Student: The target is a DUF367 domain-containing protein from the PVC group.

Target sequence: MAPSALIIVRRGEDPRKCTVRLLRGTPGLDFLPYPLRRRPDLSRHLLLAPDAQLLTIADAGRPLLLLDASWRHAAAMRRAIGPVEARSIPPGWQTAYPRRSKTHADPATGLATIEALFAALCTFGLRDDSLLRCYPWRHAFLALNRDLLPPD

Starting binder: DERLIREMRRLSRLLRRRGPDNERLRRRFERVARRVARRMGGTAEAFRNNRNQRLIQVMTRRRFFLLSADGELFIYPN

This is the structural model for those sequences.
């Protein structure tokens, strides 16, 4: 089963902070800029968000929706996009993405976008470490979360 | 450069024996990690993750190093 996700990337974000930037062109991963020119059909998507029902393997087959922006901007984007069915990544995943202490920790998951995508797919039993091939902190991320990883 | 890697292993062992939160040993590990980064053309990062765990990471062209919150040192080829 190939990954299926829509990633909405806020305009004006520093591209060096975008952990999914190098995944453009990956089959099953679609990217749209925010602000959106048109709201896409999101009727089947599951938004990864911190305040929702936990994601489970029963959700496999639904395309994922991720908002790639700082925490505060992502909250505003979510409000602007309107209602979308949402799920939260199960607890316990640890980020390997270094954050300078100029701001609050991100709420709920605290995962970089690529980490959240990978964790959601792992929840579906779809472990594909090649999705992390361009993520500089992939080794730490896998090591920190080894007890949560499905069989390779 | 193997001398610096041996020092990281030694500091990891000391952290596990004497307590993984030992500030003097963690600061010493961080100094060695930054020296490795300078000499091997990489980066070293010390930070607290979303679970409030203290991590020190070194990424270089050939190797990746992680010191976990429990004082365990992981070394991987990059």
């Amino acid at each position: 089963m190939a990954p299926s996700a829509l990633i909405i990337v806020r305009r004006g974000e520093d591209p060096r902070k975008c952990t999914v930037r190098l995944l453009r062109g990956t089959p099953g991963l679609d990217f749209l800029p925010y602000p959106l020119r048109r709201r896409p059909d999101l009727s089947r998507h599951l938004l990864l968000a911190p305040d929702a029902q936990l994601l489970t393997i029963a959700d496999a087959g639904r395309p994922l929706l991720l908002l790639d922006a700082s925490w505060r901007h992502a909250a505003a984007m979510r409000r602007a996009i309107g209602p979308v069915e949402a799920r939260s990544i199960p607890p316990g995943w640890q980020t390997a993405y270094p954050r300078r202490s100029k701001t609050h920790a991100d709420p709920a998951t605290g995962l970089a976008t690529i980490e959240a995508l990978f964790a959601a797919l792992c929840t579906f039993g779809l472990r594909d470490d090649s999705l992390l091939r361009c993520y500089p902190w992939r080794h730490a991320f896998l090591a920190l979360n080894r007890d949560l990883l499905p069989p390779d | 450069d193997e001398r610096l890697i041996r020092e990281m292993r030694r500091l990891s062992r000391l952290l596990r024996r004497r307590g993984p939160d030992n500030e003097r040993l963690r600061r010493r590990f961080e100094r060695v990690a930054r020296r490795v980064a300078r000499r091997m053309g990489g980066t070293a990062e010390a930070f607290r993750n979303n679970r409030n765990q203290r991590l020190i990471q070194v990424m270089t062209r050939r190797r990746f190093f992680l010191l976990s919150a429990d004082g365990e040192l992981f070394i991987y080829p990059n």

Tutor: All structures and outcomes here are a model's predictions, untested by experiment.

Student: Trial 1 makes two swaps in the binder, N49F in strand 1 and N50L in the following loop. What happens?

Tutor: The pair is predicted to bind worse. Both swaps trade a polar amide for a hydrophobic side chain, but neither the start nor this variant has a reliable placement on the target, so contacts cannot explain the difference. The start remains our template, the best design so far.

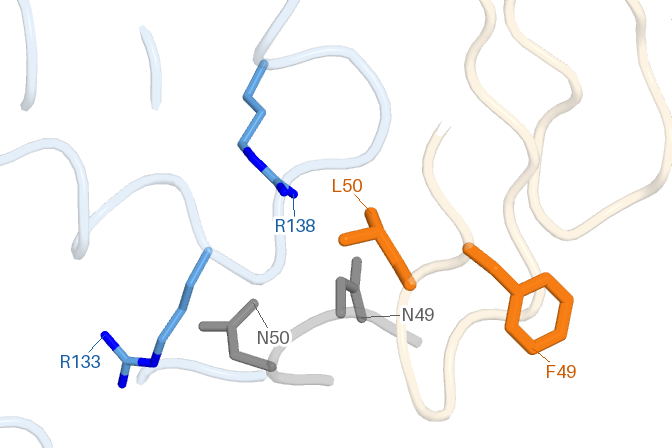
N49F and N50L with target R133 and R138, the old binder overlaid on the new pose; old side chains are gray, new ones orange and target residues blue. Dashes in these pictures mark polar contacts in a single prediction; the description keeps to bonds found in a majority of the models.

Student: Trial 2 is F47Y, also in strand 1.

Tutor: That is predicted to bind far better, and it becomes the template. The binder now has a defined pose, in which Y47 hydrogen bonds to the backbone of target A96 and rests against P98 and W137. Tyrosine adds only a hydroxyl, so I infer that this group anchors the ring at a spot offering both nonpolar surface and a polar partner.

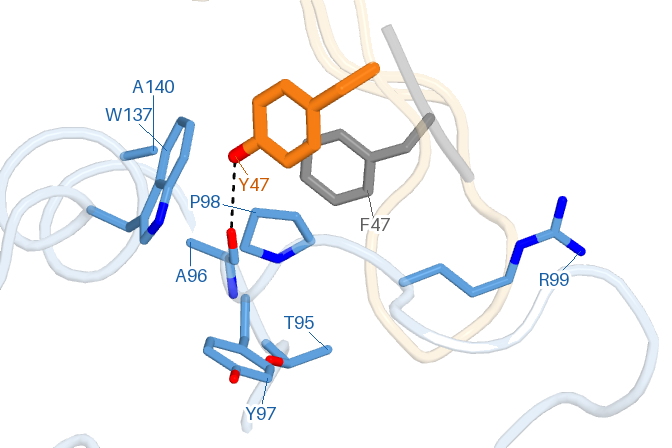
F47Y with target T95 through R99, W137 and A140.

Student: What about trial 3, R51I in the loop with L66F in strand 3?

Tutor: It is inferior by the score. Binder R51 lies against target T109 and G110, whereas the shorter, uncharged isoleucine touches T95 instead. F66 keeps the leucine's contacts with target A140 and L144 and adds A143. Lost reach at 51 or extra bulk at 66 could be responsible; this trial cannot separate them.

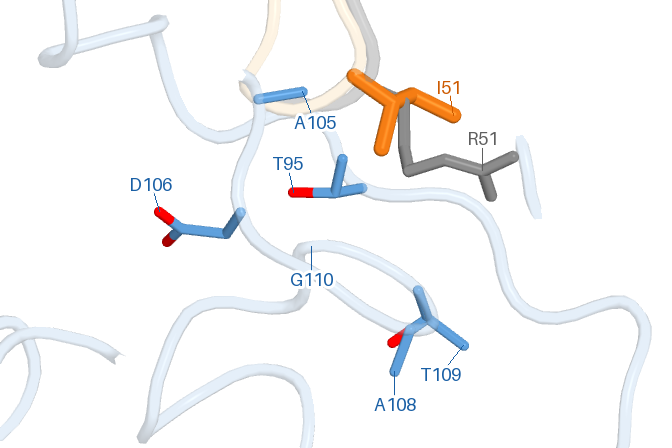
R51I with target T95, D106, T109 and G110.

Student: Trial 4 tries F74T in strand 4.

Tutor: The variant is predicted to bind far worse. In the template, F74 covers A143 and R146 on a target helix; with threonine, the binder's placement becomes uncertain. Alanine leaves room for a large nonpolar partner, and a small, polar threonine probably cannot fill it.

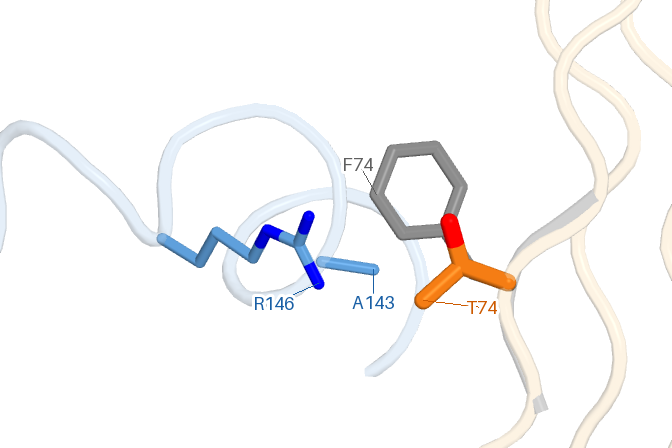
F74T with target A143 and R146, the variant overlaid on the earlier pose.

Student: And trial 5, F74S with N78Y at the binder's end?

Tutor: By the score, it is far inferior. The template's F74 ring and its hydrogen bond from N78 to target H139 give way to a model with no dependable pose. Serine is even smaller than threonine, so position 74 could account for this, leaving the effect of N78Y unknown.

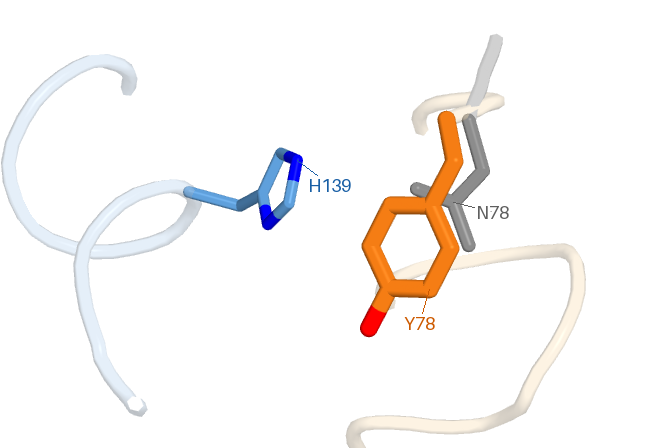
N78Y with target H139.

Student: Trial 6 combines Q57L in strand 2 with F64T in strand 3.

Tutor: Together they are predicted to bind much worse. Binder Q57 only grazes target W137 and A140, while F64 sits against H139 and A140. After the swaps, the model cannot settle on a pose. Losing the aromatic ring is a plausible cause, though neither swap is tried alone.

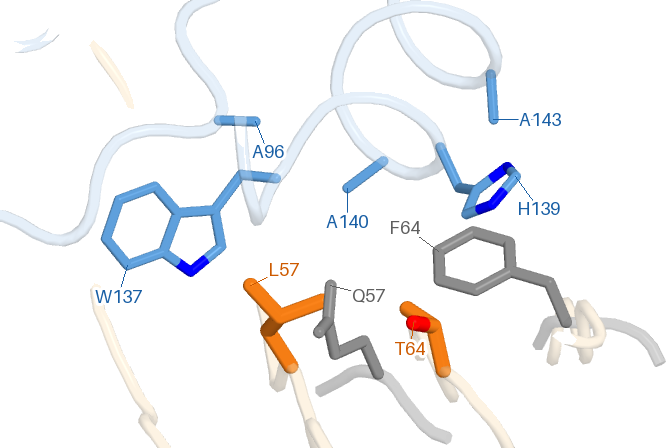
Q57L and F64T with target W137, H139, A140 and A143.

Student: Trial 7 reverses charges, with R28E in helix 2 and E72R in strand 4. How does it fare?

Tutor: It is superior by the score, so both swaps join F47Y in the template. Position 28 makes no lasting target contact either way. Binder E72 forms a salt bridge with target R146, which R72 gives up for a faint touch on D147. Arginine might suit that acidic neighbor, but the contacts do not really explain the gain, and neither swap can take the credit alone.

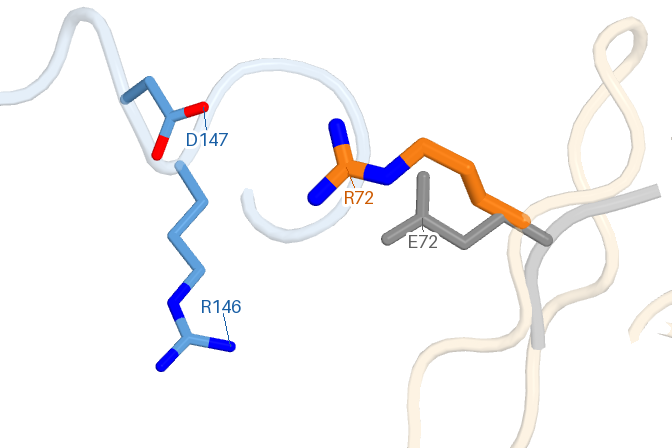
E72R with target R146 and D147.

Student: Trial 8 is N52G, in strand 2.

Tutor: This one is predicted to bind far worse. Binder N52 hydrogen bonds to target R99, and with glycine there is no trustworthy pose. Glycine removes the amide side chain and makes the backbone more flexible, either of which could loosen the binder's hold on this target loop.

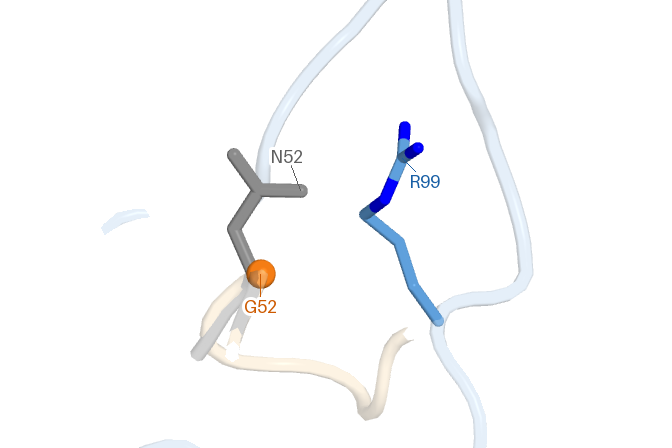
N52G with target R99, the variant overlaid on the earlier pose.

Student: What does R17E, in helix 1, do in trial 9?

Tutor: It comes out far inferior by the score. Binder R17 has no persistent contact with the target, yet glutamate there leaves the pose uncertain. The charge reversal might disturb the binder's own fold, but the interface offers no explanation.

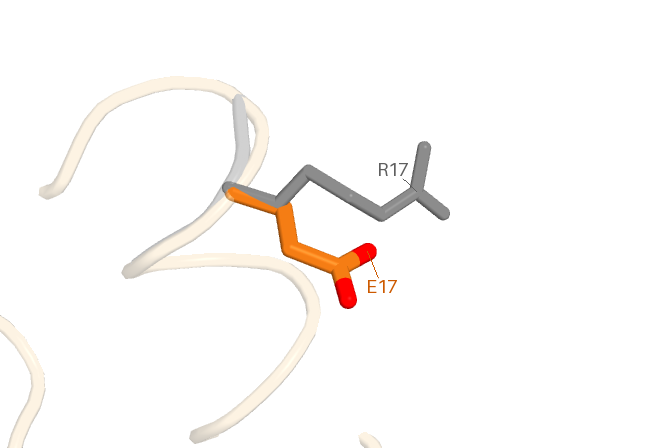
R17E overlaid on the earlier pose, with no target residue near enough to draw.

Student: Trial 10 puts N52G and F74T together.

Tutor: The combination is predicted to bind far worse. In this template, N52 bonds to target R99 and F74 rests on A143; without them, no clear pose emerges. Each swap is very costly alone in the predictions, and neither compensates for the other.

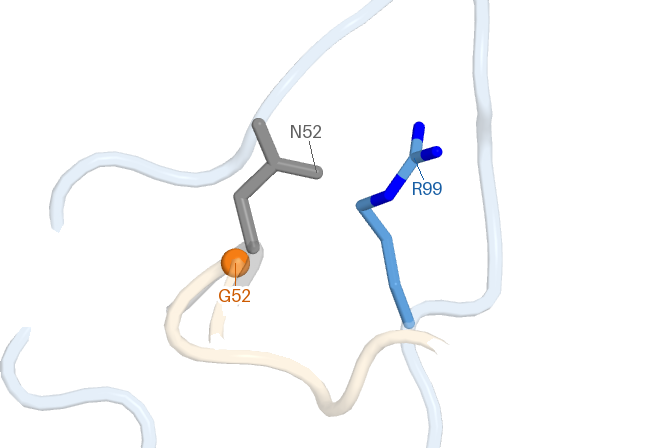
N52G with target R99, the variant overlaid on the earlier pose.

Student: In trial 11, F74T comes with M40E in helix 2.

Tutor: Again the result is far inferior by the score, and the placement is unreliable. Binder M40 makes no regular target contact, while F74T takes the ring off target A143. That loss may be enough, so we learn little about M40E.

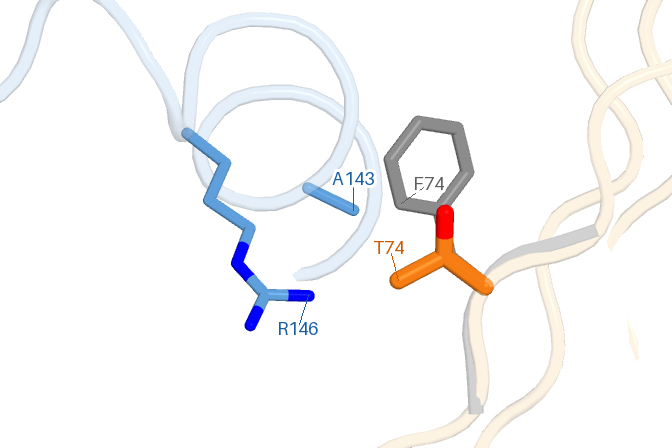
F74T with target A143 and R146, the variant overlaid on the earlier pose.

Student: Trial 12 is S68K, in strand 3.

Tutor: It is predicted to bind worse. Binder S68 just brushes target L144, and the longer lysine lies against it. More contact need not help: perhaps the lysine crowds this spot or brings a charge too close to a nonpolar surface.

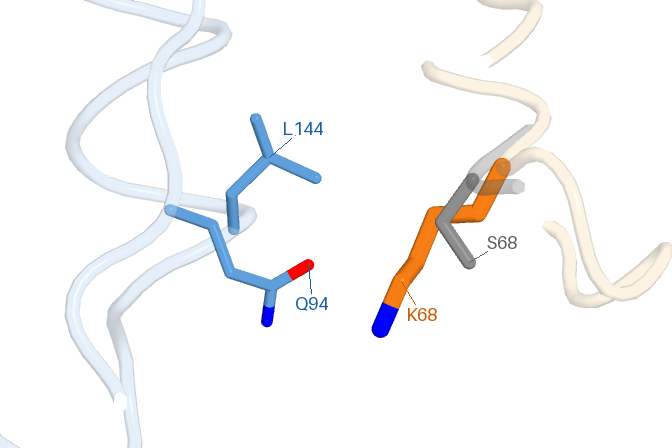
S68K with target Q94 and L144.

Student: How about Y47W with F74H, in trial 13?

Tutor: That variant is far inferior by the score and has no convincing pose. Tryptophan is bulkier and lacks the hydroxyl of Y47, which bonds to the target's A96 backbone beside P98 and W137. Histidine offers target A143 a smaller, more polar ring than F74 does. Either could be at fault, but keeping both positions aromatic is evidently not enough.

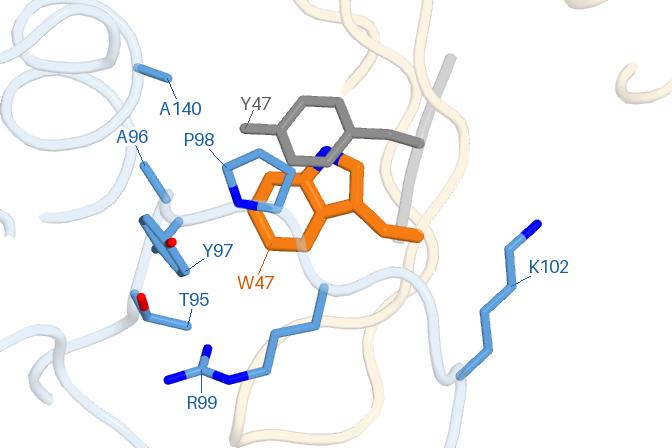
Y47W with target T95 through R99, K102 and A140.

Student: Trial 14 makes Y76T, in strand 4.

Tutor: The swap is predicted to bind much worse. Like F74, binder Y76 leans on target A143, and with threonine the pose is in doubt. This suggests that the target helix needs a broad side chain at both positions.

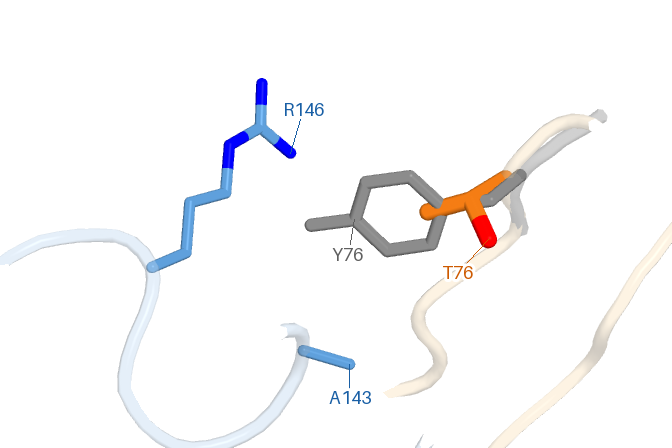
Y76T with target A143 and R146, the variant overlaid on the earlier pose.

Student: Trial 15 pairs R51H with F74A.

Tutor: By the score, this is far inferior. Binder R51 spans target T95, T109 and G110 and hydrogen bonds to the T109 backbone. H51 instead meets target G92 and Q94 and bonds to the W93 backbone, while A74 loses hold of A143. Binder E45 and Q57 gain packing against target W137, but N78 loses its bond to H139. The binder seems to shift, and either swap could contribute.

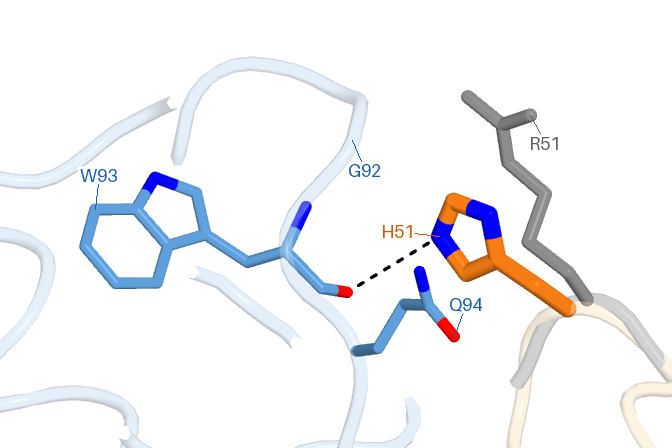
R51H with target G92, W93 and Q94, the old binder overlaid on the new pose.

Student: And Y76F, in trial 16?

Tutor: It is predicted to bind about as well, and the template keeps Y76. F76 still covers target A143 and also reaches R146. Set beside Y76T, this implies that the ring matters here and the hydroxyl is dispensable, unlike at position 47.

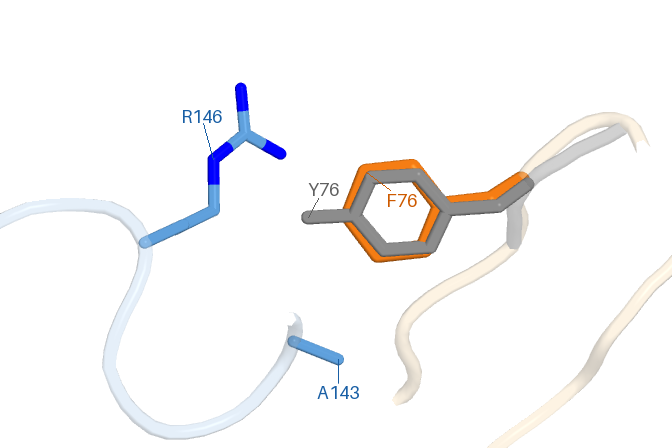
Y76F with target A143 and R146.

Student: Trial 17 is R51Q.

Tutor: Glutamine is predicted to bind far worse. Q51 keeps the hydrogen bond to the target's T109 backbone, adds one to the T95 backbone and still touches T95 and G110, but no longer packs against T109. Binder N50 also loses its packing on target G110, while F74 gains contact with R146. I infer that arginine's length or charge matters beyond hydrogen bonding, which also fits the isoleucine and histidine variants.

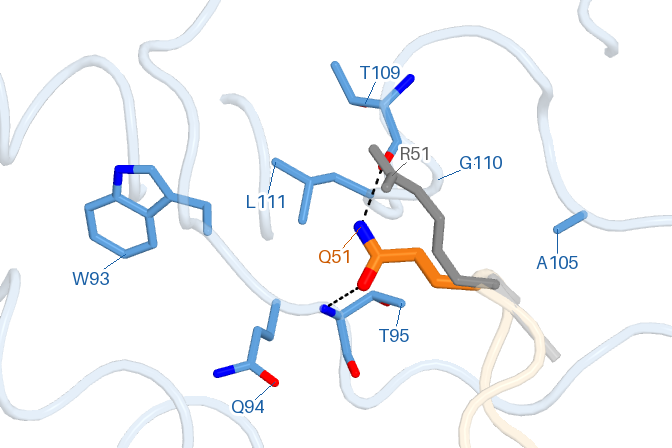
R51Q with target T95, T109, G110 and their neighbors.

Student: Which design is best overall?

Tutor: The template from trial 7, carrying R28E, F47Y and E72R. It is predicted to bind far better than the start, and its modelled interface is confident.

Final binder: DERLIREMRRLSRLLRRRGPDNERLRREFERVARRVARRMGGTAEAYRNNRNQRLIQVMTRRRFFLLSADGRLFIYPN

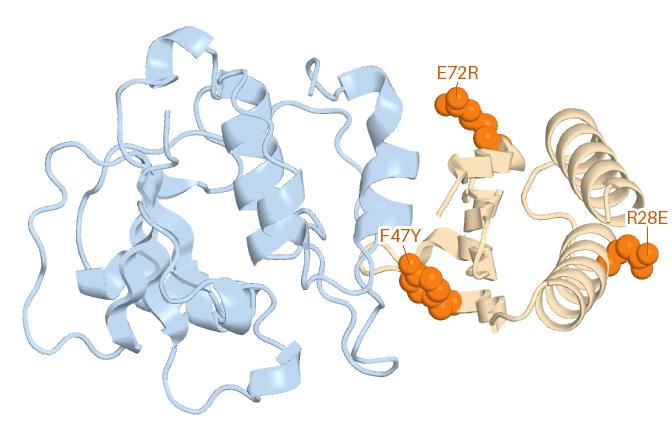
The final complex, with the target pale blue, the binder pale orange and side chains that differ from the start as orange spheres.

Student: So what does this target want from a binder?

Tutor: The predictions favor a hold on two regions. Along the target's loops, they favor tyrosine at binder position 47, bonding to the A96 backbone and resting on P98 and W137, a long arginine at 51 reaching T109 and G110, and asparagine at 52 bonding to R99. Between these, binder R48 and N50 pair backbone to backbone with target R99 and Y97, and N49 bonds to the T95 backbone.

Against the target helix, they favor large, mostly nonpolar rings over A143: phenylalanine at binder position 74, and tyrosine or phenylalanine at 76. Binder L55, M59, F64 and L66 extend that nonpolar surface across target H139, A140 and L144, and N78 bonds to H139, though none of these is tested alone.

They argue against small polar residues at 74 or 76, glycine at 52, glutamine at 51 and lysine at 68. Away from the interface, they favor keeping R17, and they favor E28 with R72 as a pair, for reasons the contacts leave open.